# Substitutions in a minibinder against a Streptomyces SUKH-4 family immunity protein

Target sequence: MNRSDLIRIFGPALAPVLRPDEVPGQVMEDRARFTLQSIGVPTSVGDAVVTDLHDMTPVREFLNGITLPIWAQSQHILKLGLFLDSFLCLNGFDGSVILLTRDLDETPTALSSDLYSFVCILVAVSESVYRGEGPDSLDISALVERIDPGSQSASSTWQELADRLAG

Starting binder: LRRRRGLSREEEAVLDAAWKLLAFPDPAEQEKLVERAKKNPKSAEVLYEFLKEVADSQHPKVRYIAQIGIEELEAFR

Computed backbone of the complex, before any changes:
């Protein structure tokens, strides 16, 4: 998947990239930096996924006053936006994409192993919904395994997104 | 945590909306949320307790949203 593919689906205004000086220093993982600068991240998918690349604040600073689980206290855990009813977070150290739910679980809810894979899965889910055929046309588990092998624990969360978008 | 307390669907929805409001603070959405919560005392109570947890946030927009919501809910109580 490349910049042109993302623009075709969302339009250039709704899939921004960052200039090098806009990428937070906490984003150390190379594929995440490449995705932010050269691919883009959709700003909105059906009001169910919302991002703001220009406000990637460490969640510990954003949510100070709330007792966060230990994993969310790292300065590398940045708020990327919202995914359904949860904070969409980027781990700037390893590039993984995770959810901080209101339940504040001690184990993070993994969504993808890296930001590039997150964008690829998001695009594929969005395309499948827009071009959805019959009720058996979408296999989220197979999609996740194909794009991001080993992230099967995230399949139910991606399915919930697909269901929300199909509405 | 809060979901484990046996809250109603409406109370959970109010807290879900509050969680989302912290991620993208918006005074118009905060106003809608407070008015929604005022429709029953338990929803107003759970929203009030939630906002008090972030009332001293170092993030100016979060602090503002929480303070305004707390003031409106205190007047309702």
């Amino acid at each position: 998947m490349n910049r042109s593919d993302l623009i075709r689906i969302f339009g250039p205004a709704l899939a921004p990239v960052l200039r090098p000086d806009e990428v937070p220093g906490q984003v150390m993982e190379d594929r995440a930096r490449f995705t932010l600068q050269s691919i883009g991240v959709p700003t909105s998918v059906g009001d169910a996924v919302v991002t703001d690349l220009h406000d990637m604040t460490p969640v510990r600073e954003f949510l100070n006053g709330i007792t966060l689980p230990i994993w969310a206290q790292s300065q590398h855990i940045l708020k990327l936006g919202l995914f359904l009813d949860s904070f969409l977070c980027l781990n700037g150290f390893d590039g993984s994409v995770i959810l901080l739910t209101r339940d504040l679980d001690e184990t993070p809810t993994a969504l993808s192993s890296d930001l590039y894979s997150f964008v690829c899965i998001l695009v594929a889910v969005s395309e499948s919904v827009y071009r959805g055929e019959g009720p058996d046309s979408l296999d989220i588990s197979a999609l996740v395994e194909r794009i991001d092998p080993g992230s099967q624990s995230a399949s139910s969360t991606w399915q919930e997104l697909a269901d929300r978008l199909a509405g | 945590l809060r979901r484990r307390r046996g809250l109603s669907r409406e109370e959970e929805a109010v807290l879900d909306a509050a969680w989302k409001l912290l991620a993208f603070p918006d005074p118009a959405e905060q106003e809608k949320l407070v008015e929604r919560a005022k429709k029953n005392p338990k929803s107003a109570e759970v929203l009030y307790e939630f906002l008090k947890e972030v009332a001293d946030s170092q993030h100016p927009k979060v602090r503002y949203i929480a303070q305004i919501g707390i003031e409106e809910l205190e007047a309702f109580r």

All structures and binding effects described here are computed, not measured.

## Step 1

Binder Lys20, in helix 1, lies against target Leu82 and forms a salt bridge with Asp85. Does changing Lys20 to Arg damage the interface?

Prediction: No, binding likely holds.

Arginine keeps the same contacts, probably because it also offers a long chain ending in a positive charge. The starting design remains the running best.

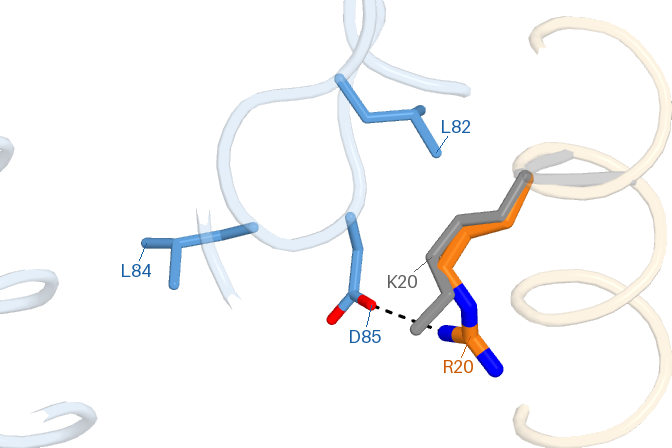
Lys20 to Arg beside target Leu82, Leu84 and Asp85, with the old side chain gray, the new one orange and target residues blue. In every panel, a dashed line is a polar contact in that particular model; some don't hold up in repeat predictions, and the text doesn't count them.

## Step 2

Binder Glu53, in helix 3, grazes target Gly65 and Ile66, while binder Val62, in helix 4, rests on target Phe62. Would Glu53 to Asp with Val62 to Thr give a stronger or weaker binder?

Prediction: Weaker.

Asp53 remains peripheral, and Thr62 only skims the target's ring. Binder Leu22 gains contact with that ring, but binder Trp19 loses its hydrogen bond to target Leu100 and its contact with Leu104. Threonine's hydroxyl may suit an aromatic neighbor poorly, though either substitution could be responsible. Both are dropped.

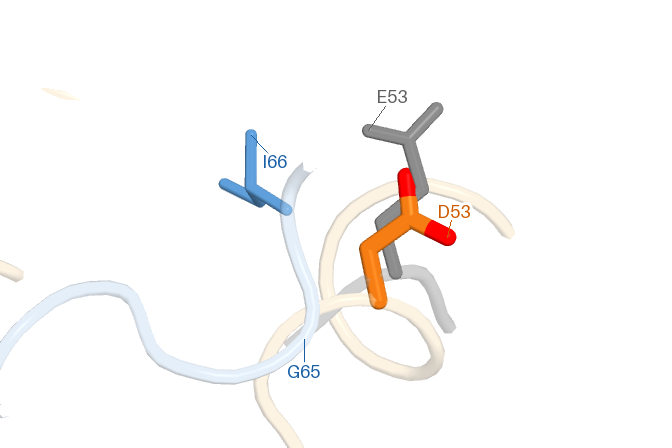
Glu53 to Asp near target Gly65 and Ile66.

## Step 3

Binder Arg3, in the N-terminal loop, forms a salt bridge with target Asp103 and also touches the like-charged Arg102. Is Arg3 to Ser a gain-of-affinity substitution?

Prediction: No, computed affinity is about the same.

Serine keeps only a faint contact with Asp103. Losing an attraction and a repulsion together may roughly cancel out. Arg3 stays.

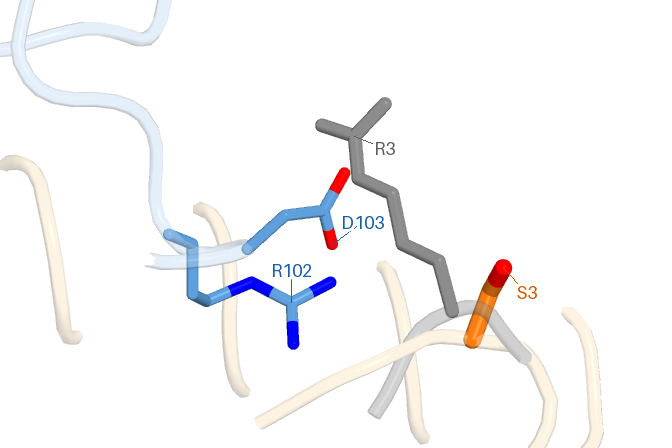
Arg3 to Ser near target Arg102 and Asp103.

## Step 4

Binder Ala23, at the end of helix 1, nestles against target Leu82 and Phe87, and its backbone hydrogen-bonds to Lys79. Binder Val62 rests on target Phe62. Is the variant with Ala23 to Ser and Val62 to Thr a poorer binder than the running best?

Prediction: Yes, it is expected to be far poorer.

The binder cannot be placed reliably, so its new contacts are unknown. Thr62 accompanies a smaller loss in step 2, which casts suspicion on serine's hydroxyl among hydrophobic neighbors. Neither substitution is kept.

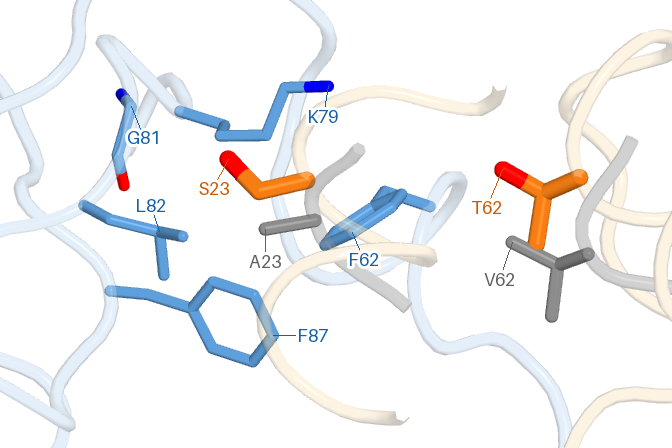
Ala23 to Ser and Val62 to Thr, with target Phe62, Lys79, Leu82 and Phe87.

## Step 5

Binder Leu1, at the N-terminus, brushes target Leu104, and binder Gln58, in the loop after helix 3, leans on target Asn64. True or false: Leu1 to Phe with Gln58 to Asn strengthens binding.

Prediction: True, modelled binding improves.

Phe1 settles against target Ile66 and Arg102, and the backbone of Asn58 hydrogen-bonds to Asn64. The ring plausibly covers more surface, while the shorter amide may let the loop sit closer. Their separate contributions are unknown. This becomes the running best.

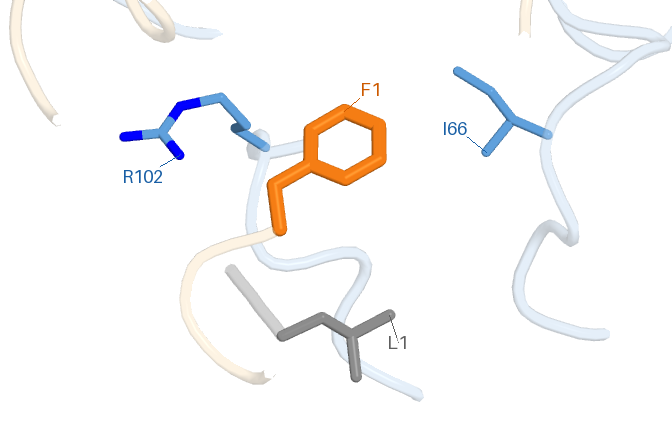
Leu1 to Phe near target Ile66 and Arg102, with the old binder laid onto the new pose.

## Step 6

In the binder, Arg2 grazes target Arg102 and Asp103, and Leu22 touches target Leu63 and Phe87. Ala23 sits against target Leu82 and Phe87, and loop residue Ser57 hydrogen-bonds to the backbone of target Phe62. Are Arg2 to Met, Leu22 to Ile, Ala23 to Asp and Ser57 to Asp likely to make the binder stickier?

Prediction: No, likely far less sticky.

No dependable complex emerges. Burying aspartate's charge in alanine's hydrophobic niche is a plausible cause, although any of the four could contribute. All are discarded.

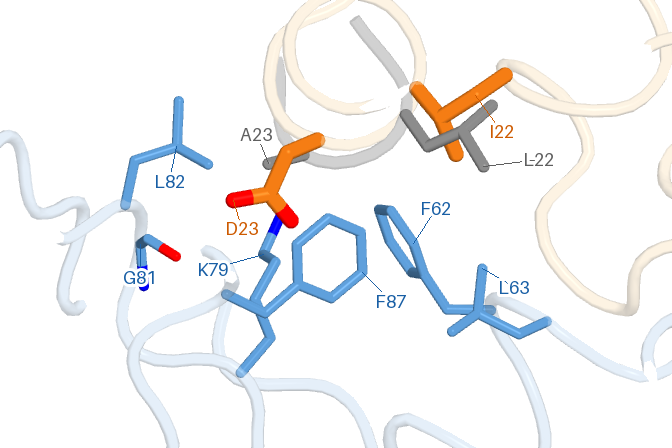
Ala23 to Asp and Leu22 to Ile near target Leu63, Leu82 and Phe87, with the variant laid onto the earlier pose.

## Step 7

Binder Leu22 and Ala23 share the target patch formed by Leu63, Leu82 and Phe87, while binder Ser57 and Val62 both meet target Phe62. Do Leu22 to Met, Ala23 to Asp, Ser57 to Asn and Val62 to Ile damage the interface?

Prediction: Yes, binding likely suffers badly.

Again the binder's position is uncertain. Three substitutions are chemically mild, so suspicion falls on Asp23, shared with step 6, although both steps also alter positions 22 and 57. The running best stands.

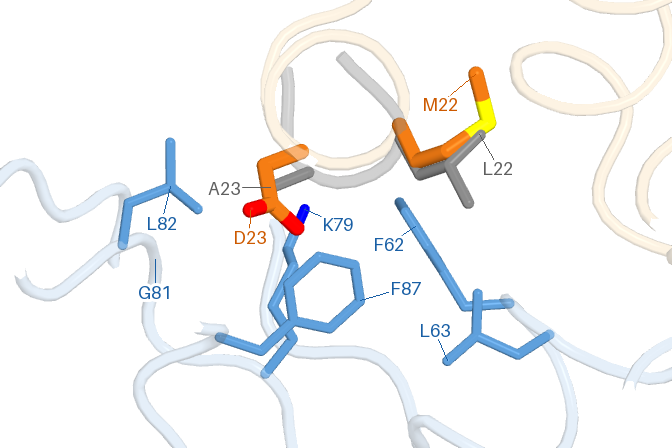
Ala23 to Asp and Leu22 to Met near target Leu63, Leu82 and Phe87, with the variant laid onto the earlier pose.

## Step 8

Binder Phe24, just past helix 1, spreads across target Val50, Thr51, Asp52, Gly81 and Leu82. Would Phe24 to Leu give a stronger or weaker binder?

Prediction: Stronger, as modelled.

Leucine keeps only the hydrophobic partners, Val50 and Leu82, and binder Ala23 loses touch with Leu82. Elsewhere, binder Phe1 gains a hydrogen bond to target Arg102, and binder Ser57 and His59 bond to the backbone of target Glu61. The local contacts do not explain the gain, which may come from a small shift of the whole binder. Leu24 enters the running best.

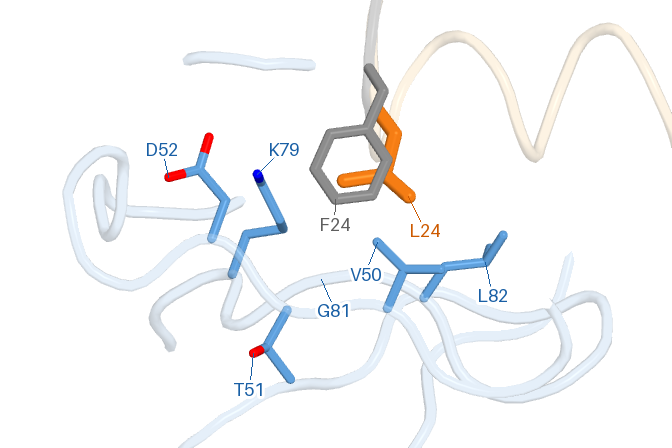
Phe24 to Leu beside target Val50, Thr51, Asp52, Gly81 and Leu82.

## Step 9

Binder Arg2 now lies along target Asp103 and Leu104, while binder Ala23 touches target Phe87 and bonds to Lys79. Do Arg2 to Tyr and Ala23 to Tyr together bring a gain of affinity?

Prediction: No, expected affinity falls sharply.

The variant has no trustworthy binding position. A tyrosine ring probably cannot fit where a methyl group already meets the target, whereas the terminal loop should have more freedom. Neither is retained.

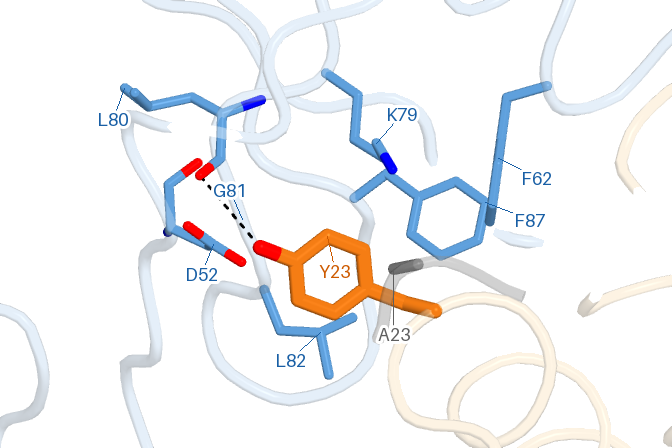
Ala23 to Tyr among target Lys79, Gly81, Leu82 and Phe87.

## Step 10

Binder Glu12, in helix 1, forms a salt bridge with target Arg102, and binder Leu22 touches target Leu63 and Phe87. Binder loop residue His59 hydrogen-bonds to target Asp55 and Glu61 and, like binder Val62, touches target Phe62. Is the variant with Glu12 to Trp, Leu22 to Val, His59 to Val and Val62 to Phe a poorer binder than the running best?

Prediction: Yes, it is predicted to be much poorer.

No convincing arrangement is found. Removing a salt bridge while reshaping the packing around the target's Phe62 and Leu63 may disturb too much at once. No single cause can be assigned, and the set is dropped.

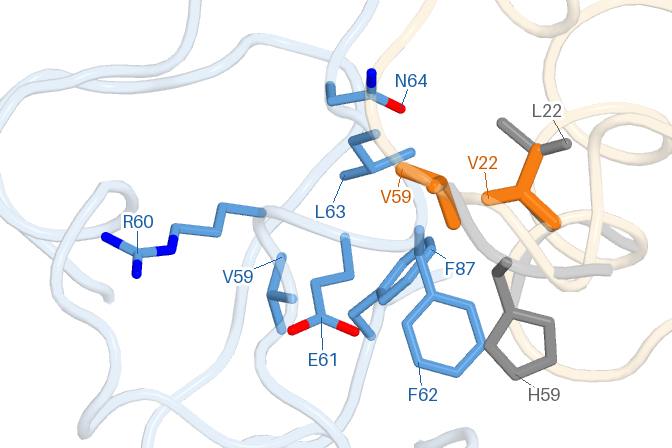
His59 to Val and Leu22 to Val near target Glu61, Phe62, Leu63 and Phe87, with the variant laid onto the earlier pose.

## Step 11

Binder Leu15, in helix 1, rests against target Arg102, while binder loop residue Asp26 has no lasting target contact. Binder Asn58 meets target Glu61 and Asn64, and binder His59 meets target Asp55, Glu61 and Phe62. True or false: Leu15 to Glu, Asp26 to Ser, Asn58 to Asp and His59 to Lys strengthen binding.

Prediction: False; computed binding gets much weaker.

The new contacts look attractive: Glu15 pairs with Arg102, Lys59 pairs with Asp55, and Asp58 keeps its neighbors. Ser26 stays clear of the target. However, binder Phe1 loses its bond to Arg102, and binder Arg2 and Arg3 no longer lie against target Asp103. Contacts alone hardly explain so large a loss. Glu15 may crowd the binder's acidic Glu12 and Asp16, or Asp58 may repel target Glu61. The running best is unchanged.

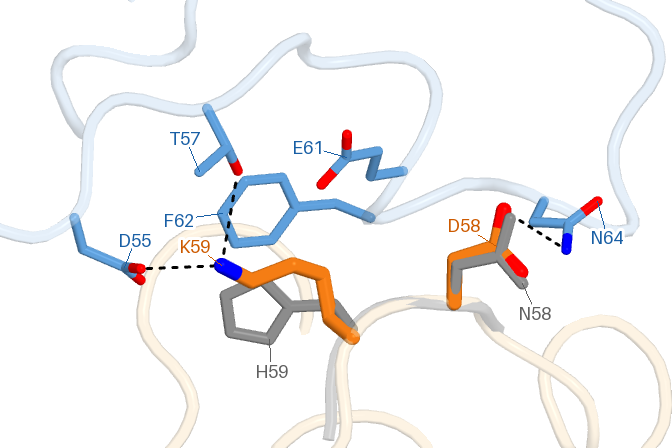
His59 to Lys and Asn58 to Asp beside target Asp55, Thr57, Glu61, Phe62 and Asn64.

## Step 12

Binder Arg2 touches target Asp103 and Leu104, and binder His59 bonds to target Asp55 and Glu61 while touching Phe62. Are Arg2 to Tyr and His59 to Ser likely to make the binder stickier?

Prediction: No, likely about as sticky.

Ser59 keeps only the Phe62 contact, and binder Arg3 loses its salt bridge. Tyr2 takes over from Phe1 in bonding to target Arg102, and binder Asn58 gains a bond to Glu61, perhaps compensating. Tyr2 is tolerated here, which points to Tyr23 as the trouble in step 9. Neither substitution is adopted.

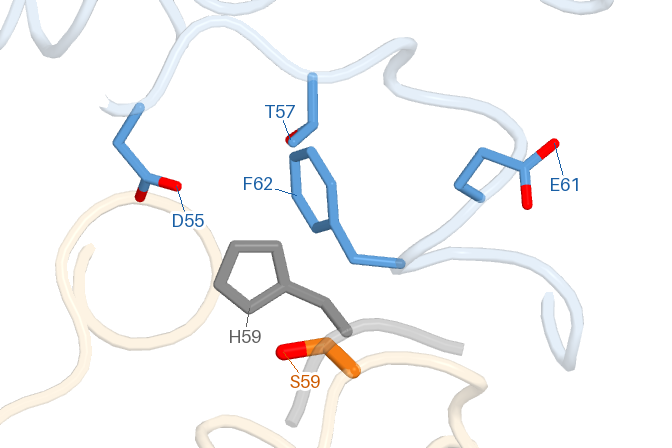
His59 to Ser near target Asp55, Thr57, Glu61 and Phe62.

## Step 13

Binder Ser57 hydrogen-bonds to the backbone of target Glu61 and Phe62. Does Ser57 to Trp damage the interface?

Prediction: Yes, binding likely suffers severely.

This substitution alone leaves the binder without a credible placement. Serine's small hydroxyl seems suited to a close approach to the target backbone, which tryptophan would obstruct. The aspartate and asparagine of steps 6 and 7 may also have fitted poorly. Ser57 stays.

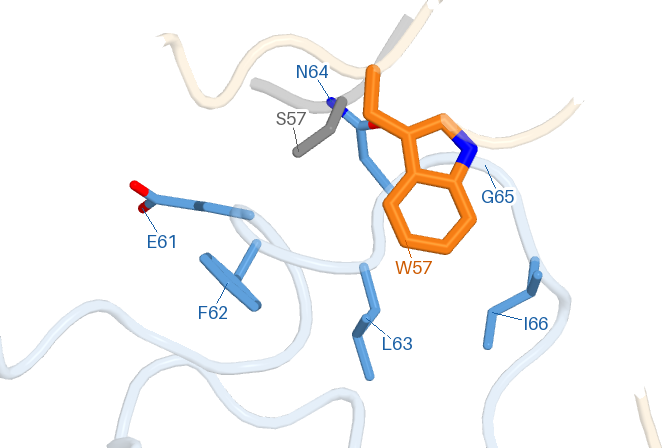
Ser57 to Trp beside the target stretch from Glu61 to Ile66.

## Step 14

Binder Leu7, in the N-terminal loop, and Glu31, in helix 2, make no persistent target contact. Binder Leu24 touches target Val50 and Leu82, and binder His59 meets target Asp55, Glu61 and Phe62. Would Leu7 to Tyr, Leu24 to Phe, Glu31 to Arg and His59 to Lys give a stronger or weaker binder?

Prediction: Stronger, by computation.

Lys59 forms a salt bridge with Asp55 and keeps touching Phe62, though it nears the positive target Lys79. Phe24 regains its broad footprint, Tyr7 grazes target Arg102, and Arg31 stays off the interface. Binder Trp19 and Leu22 lose contact with target Leu63.

The salt bridge may help, but Lys59 also appears in the weaker variant of step 11, and leucine beats phenylalanine at position 24 in step 8. The gain can only be credited to the combination, which becomes the running best.

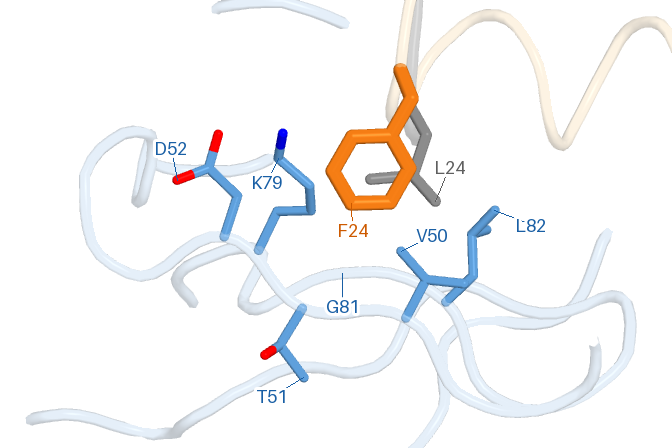
Leu24 to Phe beside target Val50, Thr51, Asp52, Gly81 and Leu82.

## Step 15

Binder Tyr7 grazes target Arg102, and binder Lys20 pairs with target Asp85 beside Leu82. Binder Ala23 touches target Leu82 and Phe87, and the backbone of binder loop residue Asp56 bonds to target Asn64. Do Tyr7 to Trp, Lys20 to Tyr, Ala23 to Tyr and Asp56 to Thr bring a gain of affinity?

Prediction: No, predicted affinity drops steeply.

The complex cannot be modelled with confidence. Tyr23 probably crowds its niche, as in step 9, and Tyr20 cannot supply the charge that Asp85 pairs with. None of the four is kept.

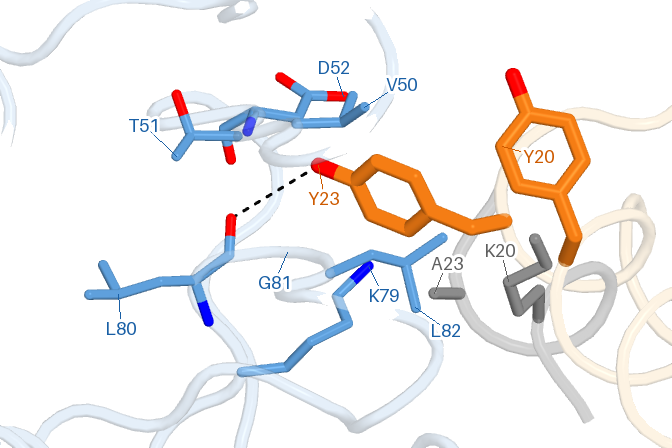
Ala23 to Tyr and Lys20 to Tyr near target Val50, Asp52, Lys79, Gly81 and Leu82.

## Step 16

Binder Leu22 and Ala23 both touch target Phe87, and Ala23 also meets Leu82 and Lys79. Is the variant with Leu22 to Asp and Ala23 to Gly a poorer binder than the running best?

Prediction: Yes, likely a far poorer binder.

No reliable bound structure results. Aspartate would put a charge against a hydrophobic patch, while glycine removes the methyl group and may loosen the helix. Either could account for the loss, and both are dropped.

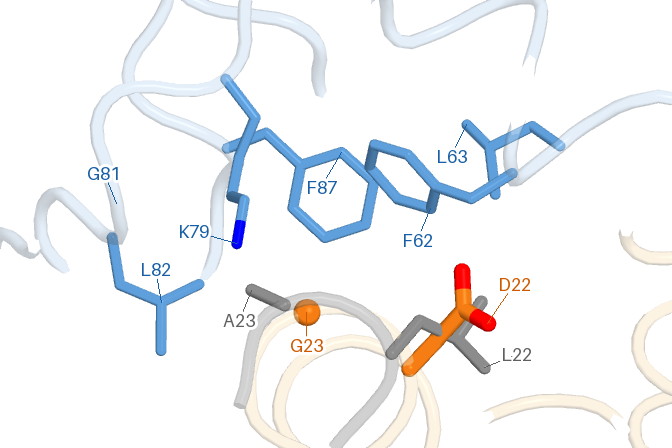
Ala23 to Gly and Leu22 to Asp near target Leu63, Leu82 and Phe87, with the variant laid onto the earlier pose.

## What the predictions favor

The best design overall comes from step 14: FRRRRGYSREEEAVLDAAWKLLAFPDPAEQRKLVERAKKNPKSAEVLYEFLKEVADSNKPKVRYIAQIGIEELEAFR

It differs from the start by Leu1 to Phe, Leu7 to Tyr, Glu31 to Arg, Gln58 to Asn and His59 to Lys. Its interface is modelled confidently, and its predicted binding is far better than the starting design's.

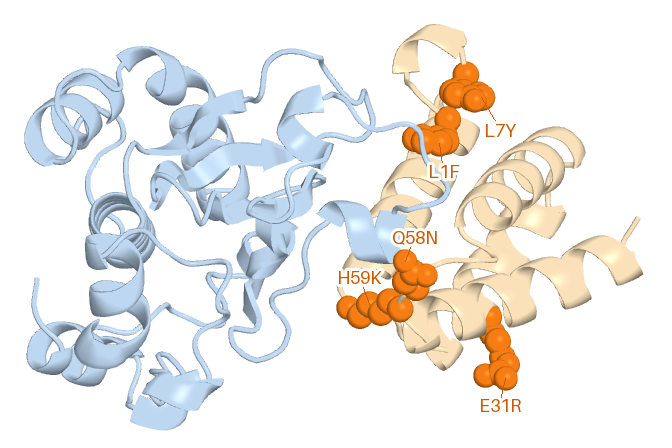
The final complex, with the target pale blue, the binder pale orange and side chains that differ from the start as orange spheres.

The predictions favor a hydrophobic core on binder helix 1. Trp19, never substituted, spans target Phe87, Leu100, Thr101, Arg102 and Leu104, with Leu22 and Ala23 alongside. Alanine seems to be just the size for position 23: every variant with serine, aspartate, tyrosine or glycine there fares far worse, although each carries other substitutions. Position 24 accepts leucine or phenylalanine against target Val50 and Leu82, and which is preferable may depend on the rest of the binder.

Around this core, the favored designs match the target's charges. Binder Glu12 and Asp16 flank target Arg102, with Leu15 and Phe1 resting against it, and lysine or arginine at binder position 20 pairs with target Asp85. Along target Glu61 to Asn64, they use a compact, hydrogen-bonding binder loop containing Ser57 and Asn58, followed by Lys59 reaching target Asp55. Binder positions 2, 3 and 59 appear more forgiving.

The predictions argue against bulk at binder positions 23 and 57, and more tentatively against polar or charged groups at 22, 23 and 62. They also caution against judging by contacts alone, since a variant can gain salt bridges and still be predicted to bind much more weakly.